Antibody variants against a bacterial DUF1902 domain-containing protein

A lysine on a helix is the only positively charged residue in this binding site, which otherwise offers acidic side chains, leucines and an assortment of small or polar residues. The target is a bacterial DUF1902 domain-containing protein, and the binder is an antibody Fv. Every structure and outcome here was computed, and none was measured in an experiment.

The target sequence: MNKTKCDVSAFWDESAQVWTAESETVPGLATEAETLEGLTQKLRTLVPELLQLNRMIEDVSVNEIEIQITSHRQETIQIAR

The starting design: VH: EVQLVQSGAEVKKPGASVKVSCKASGYTFTKYVMHWVRQAPGQGLEWIGGILTANGNTVYRRKFQGRVTMTADTSTSTVYMELSSLRSEDTAVYYCARLVIDSSRTVWGQGTLVTVSS VL: DVQVTQSPSSLSASVGDRVTITCRSSQSLNPLDPINPLSWYLHKPGKAPQLLIYEASNRASGVPDRFSGSGSGTDFTLTISSLQPEDFATYYCMQEPISNSTFGQGTKVEIK

In silico complex, binder last:
């Protein structure tokens, strides 16, 4: 049993109001969604296809893909005085 | 603004090759897959293949495997599609497209007419 | 390769009609994923294709509410609730744009 591990970073884009995804372990991953749940749904489709395009899971010996999603969001909160 | 600007129309004889360019602007070129799609007269849209611009890796529809070559030049943000051993049925409008599931990111080039005639 | 079949290949309709176009994939590209990434495009002669629906049911930016998409797995539907004069065009479904993308053969919607 073989497992491919992928690290995906999700960043909140305040101006676009979306989560953007990128990854050093999945070259070419570039997608966005309004919610982390929506982003995760896109990753289920996009990550396997990008791994195949990058020739990282071309043989049948790979049975599972593990995706670790780390989200990053920074906000500035104004204090009314 | 995101734009894809393609090279001009081409007329070729059977057996020749054609190379169509697609210059991208307004976004990070290496972040996206670039796709090529064609439409022959009276026919539907046909996907040809795609290129991962970051590293040059390609996937081609089986029908085109062996006749198509896609390359990317990151210094000029340009993708090329070369189709060899041209036949009359290769006459079509060829589009480059940045196709993503997210609609806000999908962009099409203006199309390049390639005519193959004897 | 996955095959994608549209039905009907053409139809005639009047302004105001409800139009339904179906798209069937020969199999899901990812059978463990409940959502098949399927898009709908509008195409008019001399213009680049225009994205209408992505991920089966999401309207693209600027697309009117009369367009809706539904379906999952292998069976998908585009519905135009009240056909407008600008909607006479050829419609395509497309499965997965990154690898092995496949267009349906198209559905031409003509004025009756």

Numbering runs sequentially along each chain and follows no antibody scheme. Each variant was compared with the reference, meaning the best design so far. The starting design could not be placed reliably on the target.

The first variant, light I35N in CDR-L1, scored about level with the reference and was not kept. The binding mode stayed uncertain with either the hydrophobic isoleucine or the polar amide, leaving no contacts to compare.

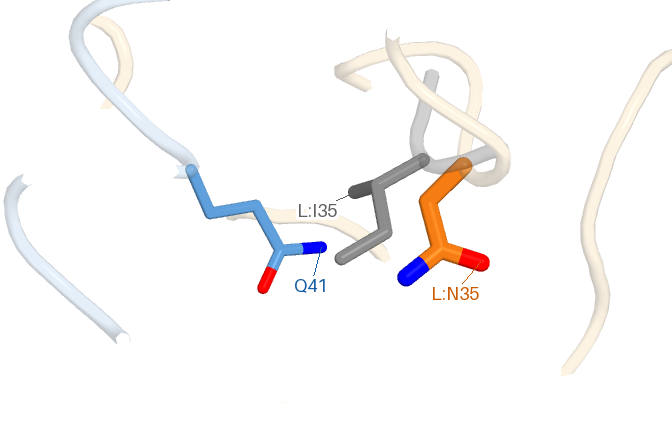
Light I35N is shown with target Gln41, with the old side chain gray, the new one orange and the target blue. Each close-up shows one of several predicted models, with close polar atoms joined by dashes; the discussion ignores those that don't recur across predictions.

With light I98N in CDR-L3, predicted affinity decreased. Neither version had a trustworthy placement, so a preference for a hydrophobic side chain here could only be inferred from the chemistry.

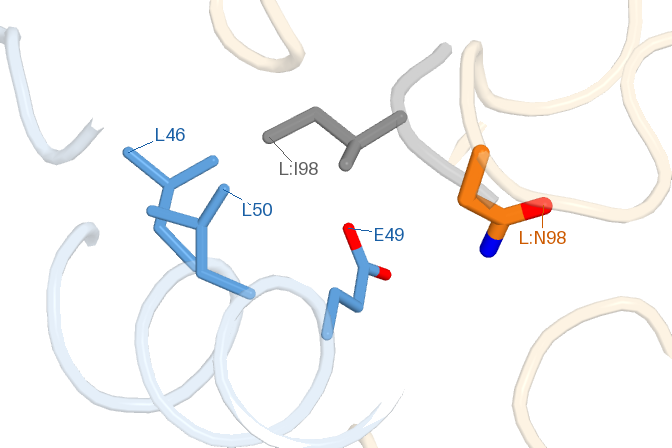
Light I98N is shown with target Leu46, Glu49 and Leu50.

Heavy N55Q in CDR-H2 scored below the reference. The edit kept the amide and extended its reach by one carbon, but with the complex still unsettled, no contact could explain the loss.

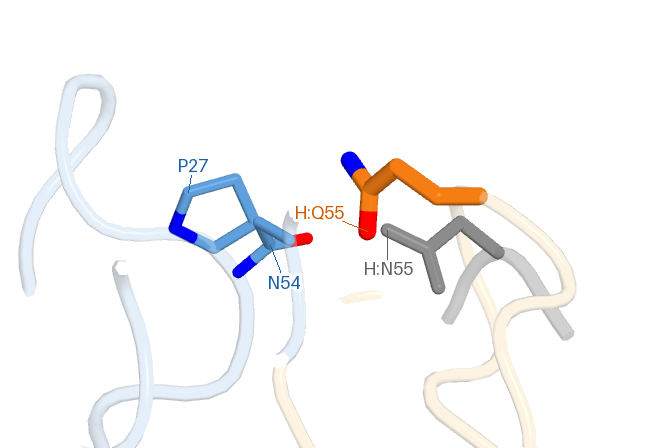
Heavy N55Q is shown with target Pro27 and Asn54.

Light N58R in CDR-L2 increased predicted affinity and became the reference. The antibody now took a well-defined position, with the arginine forming a salt bridge to target Glu34. A long, positive side chain probably anchored it to this acidic loop residue in a way that asparagine could not.

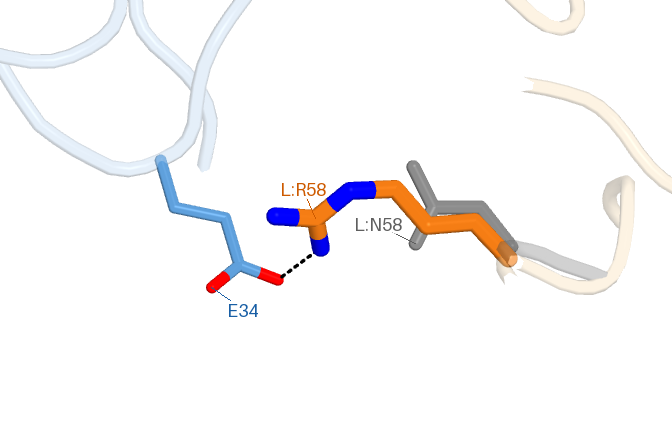
Light N58R is shown with target Glu34, with the old binder laid onto the new pose.

For heavy R105H in CDR-H3, predicted affinity was lower. The arginine had formed salt bridges with target Asp13 and Glu32, and with histidine the placement became uncertain again. Shorter and mostly neutral, histidine was presumably a poor partner for those carboxylates.

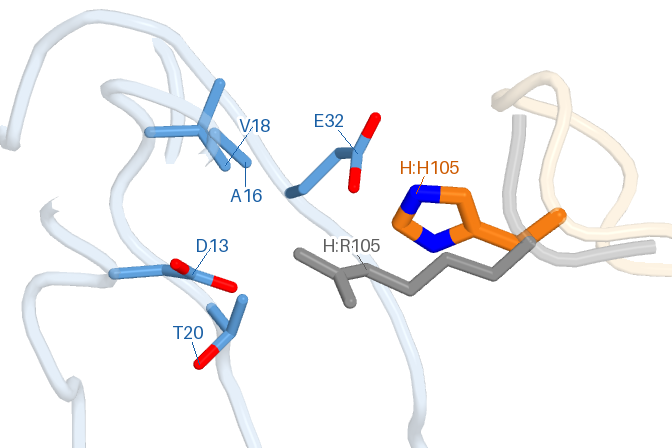
Heavy R105H is shown with target Asp13, Val18, Thr20 and Glu32.

Light D33H in CDR-L1 left predicted affinity essentially unchanged, and the reference stood. The aspartate had hydrogen-bonded to target Thr45, whereas histidine only grazed target Arg44 and Thr45. A new hydrogen bond from heavy Ser104 to target Glu32 may have offset the loss.

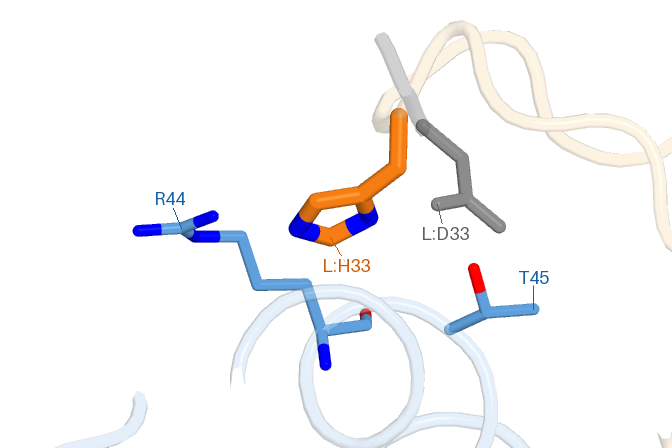
Light D33H is shown with target Arg44 and Thr45, with the old binder laid onto the new pose.

Heavy L52I in CDR-H2 scored above the reference and was carried forward. Leucine had rested against target Pro27, Leu53 and Asn54, and isoleucine kept the nonpolar partners, Pro27 and Leu53. Meanwhile heavy Val33 met target Gly28, and heavy Asn57 moved its hydrogen bond from the backbone of target Leu53 to target Asn54. Branching closer to the backbone may have let these neighbors settle more comfortably.

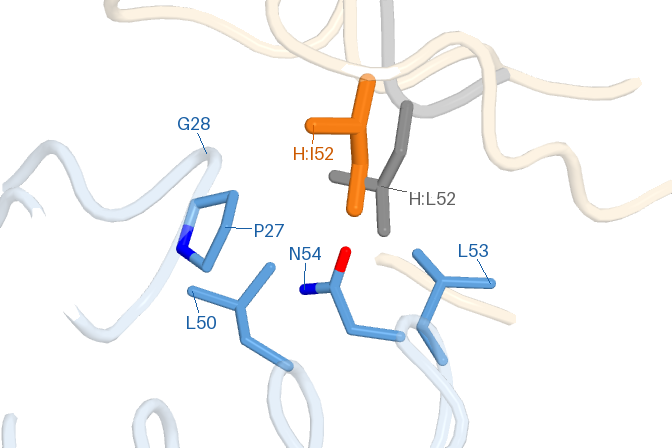
Heavy L52I is shown with target Pro27, Gly28, Leu53 and Asn54.

Heavy V100L in CDR-H3 was expected to reduce affinity. Valine had sat against target Ala30, which the larger leucine hardly reached. Heavy Val33 lost target Gly28, and the backbone of heavy Ile101 lost its hydrogen bond to target Thr31. Heavy Asp102 gained a hydrogen bond to target Thr31 and a salt bridge to target Lys42, but these apparently did not repay the disturbed fit.

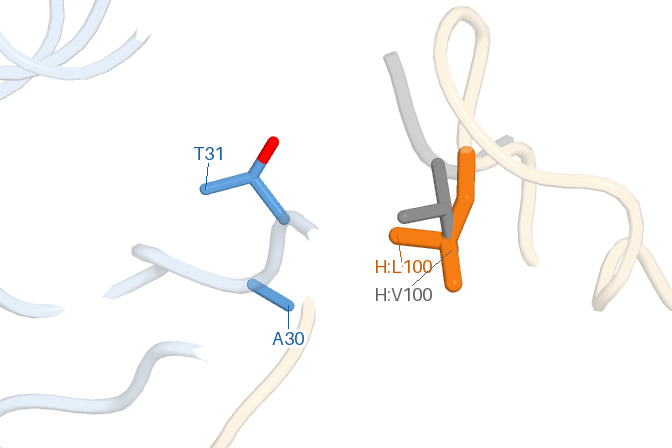
Heavy V100L is shown with target Ala30 and Thr31.

Predicted affinity was higher with light P97S in CDR-L3, and this variant became the reference. Proline had only brushed target Glu49, while serine hydrogen-bonded to it. Giving that carboxylate a donor probably outweighed the accompanying loss of the backbone hydrogen bond from heavy Ile101 to target Thr31.

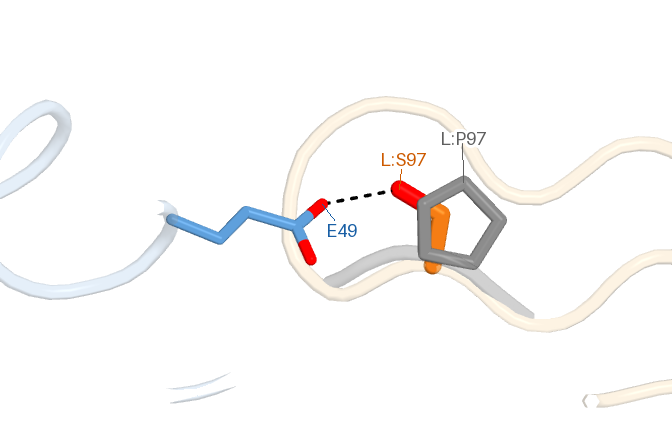
Light P97S is shown with target Glu49.

Heavy Y32F in CDR-H1 scored about the same as the reference and was set aside. Both rings lay against target Ala30, suggesting that the tyrosine hydroxyl contributed little.

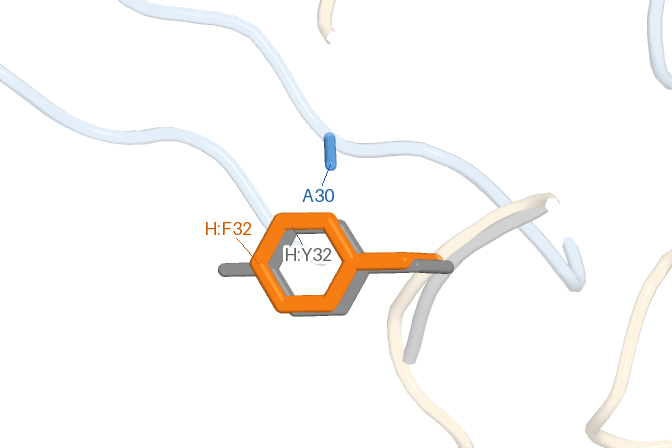
Heavy Y32F is shown with target Ala30.

A variant combining heavy Y32M and heavy V100I scored below the reference. Methionine gave up the ring's contact with target Ala30 and merely skimmed target Gly28. Isoleucine touched target Ala30 and Thr31 only lightly, as valine did in this reference. The missing ring was a plausible cause, although neither edit was tried alone.

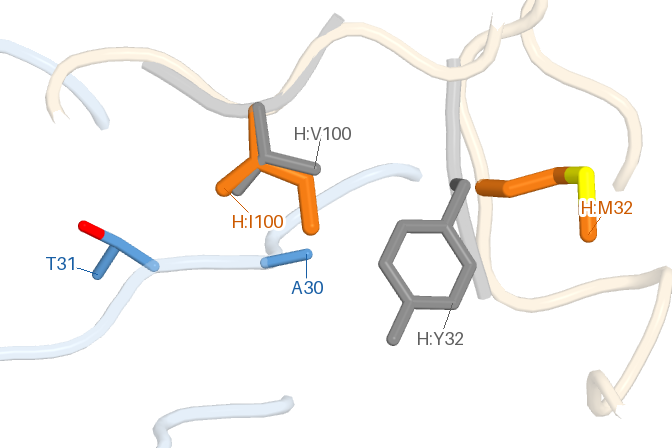
Heavy Y32M and heavy V100I are shown with target Ala30 and Thr31.

With heavy I52R, predicted affinity decreased sharply. Isoleucine had covered target Pro27 and Leu53, and with arginine the antibody no longer had a dependable placement. That nonpolar patch likely could not accommodate a long, charged side chain.

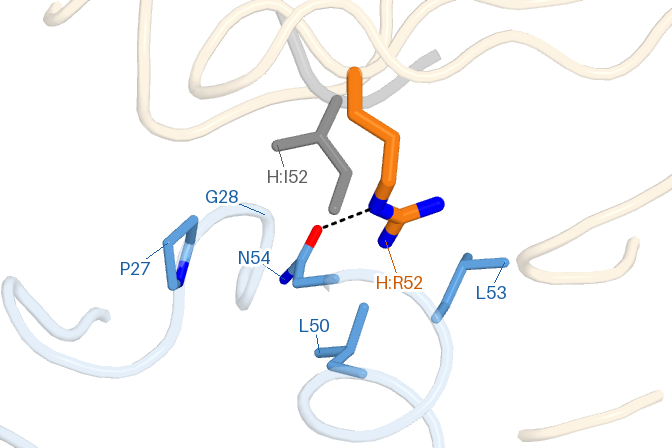
Heavy I52R is shown with target Pro27, Gly28, Leu53 and Asn54.

Light I98L made no clear difference to predicted affinity, so isoleucine stayed. It had contacted target Leu46, Glu49 and Leu50, and leucine retained Glu49 and Leu50. Elsewhere, light Ile35 reached target Thr45 while heavy Val33 lost target Gly28. Taken with the earlier asparagine, this suggested that hydrophobic character mattered more here than exact shape.

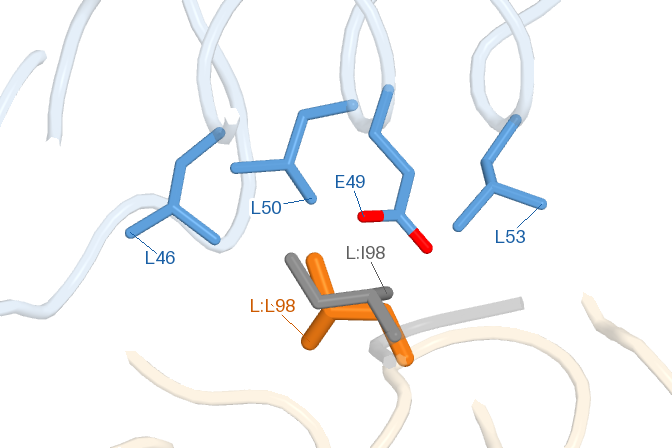
Light I98L is shown with target Leu46, Glu49, Leu50 and Leu53.

Heavy Y32E scored far below the reference. Glutamate lay against target Ala30 as tyrosine had, so the contacts did not explain the drop. One possibility was the cost of replacing an aromatic ring with a negative charge on an already acidic surface.

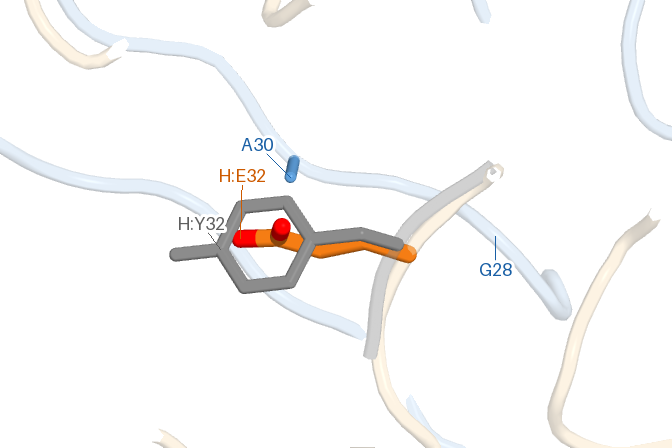
Heavy Y32E is shown with target Gly28 and Ala30.

Together, heavy D102Y in CDR-H3 and light P34S in CDR-L1 were expected to enhance affinity, and both entered the reference. Tyrosine kept the aspartate's backbone hydrogen bond and packing with target Lys42, and extended onto target Leu46. Proline had pressed against target Gln41, whereas serine made only glancing contact with target Gln41 and Thr45. Backbone hydrogen bonds also formed from heavy Ile101 to target Thr31 and from light Asp33 to target Gln41. Covering a leucine with a ring may have helped, as may a more flexible CDR-L1, but the effects could not be separated.

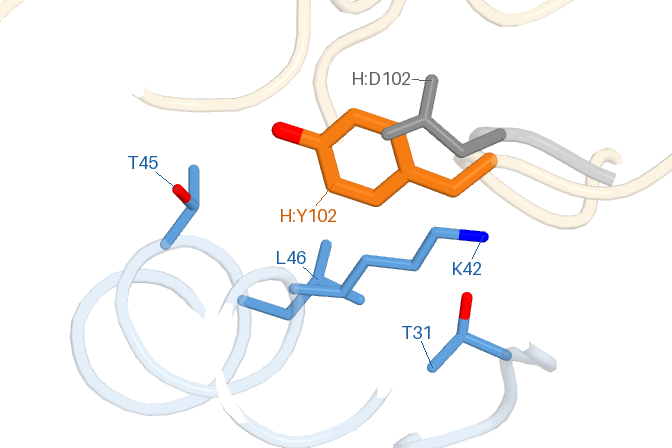
Heavy D102Y is shown with target Thr31, Lys42, Thr45 and Leu46.

For heavy I52Y, predicted affinity was much lower. Tyrosine kept isoleucine's contacts with target Pro27 and Leu53, added target Gly28 and Asn54, and hydrogen-bonded to the Gly28 backbone. Despite further gains elsewhere, heavy Lys31 lost its salt bridge to target Glu22, heavy Val100 left target Ala30, and heavy Asn57 switched from target Asn54 back to the backbone of target Leu53. The bulky ring seemed to win local contacts at the expense of the wider fit.

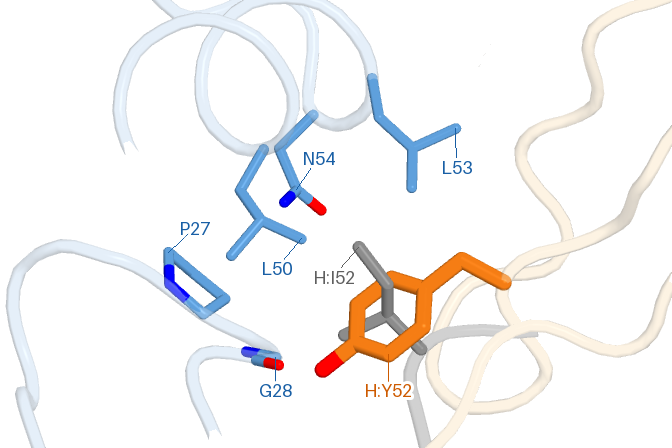
Heavy I52Y is shown with target Pro27, Gly28, Leu53 and Asn54.

The best design overall carried heavy L52I and D102Y with light P34S, N58R and P97S. It scored far above the start, and its interface was predicted with confidence.

Its sequence: VH: EVQLVQSGAEVKKPGASVKVSCKASGYTFTKYVMHWVRQAPGQGLEWIGGIITANGNTVYRRKFQGRVTMTADTSTSTVYMELSSLRSEDTAVYYCARLVIYSSRTVWGQGTLVTVSS VL: DVQVTQSPSSLSASVGDRVTITCRSSQSLNPLDSINPLSWYLHKPGKAPQLLIYEASRRASGVPDRFSGSGSGTDFTLTISSLQPEDFATYYCMQESISNSTFGQGTKVEIK

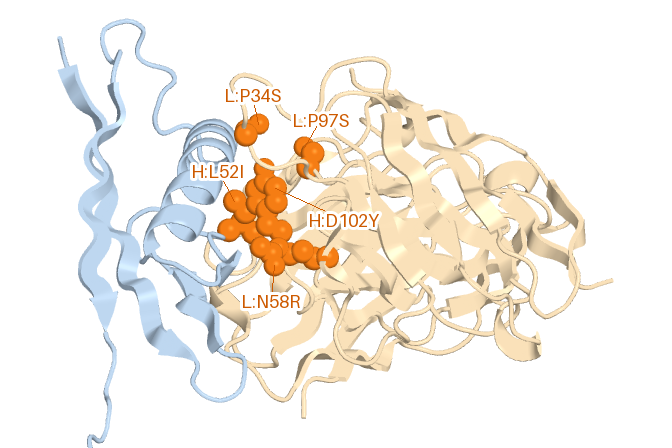
The final complex is shown with the target pale blue, the binder pale orange and the side chains that differ from the start as orange spheres.

What, then, did this target want from a binder? The predictions favored long, positive side chains facing its acids: heavy Arg105 at target Asp13 and Glu32, and light Arg58 at target Glu34. Heavy Lys31 also paired with target Glu22 and Glu24, and light Glu55 with the site's lone lysine, target Lys42, although neither binder position was varied. Short polar side chains suited light Ser97, facing target Glu49, and heavy Asn55, facing target Asn54.

On the nonpolar surfaces, the predictions favored a close match in size: isoleucine at heavy 52 against target Pro27 and Leu53, an aromatic ring at heavy 32 and valine at heavy 100 against target Ala30, and isoleucine or leucine at light 98 beside target Leu50. Heavy Tyr102 over target Lys42 and Leu46 was supported only in company with light Ser34. The things to avoid were bulk or positive charge at heavy 52, an acid at heavy 32, a longer side chain at heavy 55 or 100, a polar amide at light 98, and the loss of either anchoring arginine.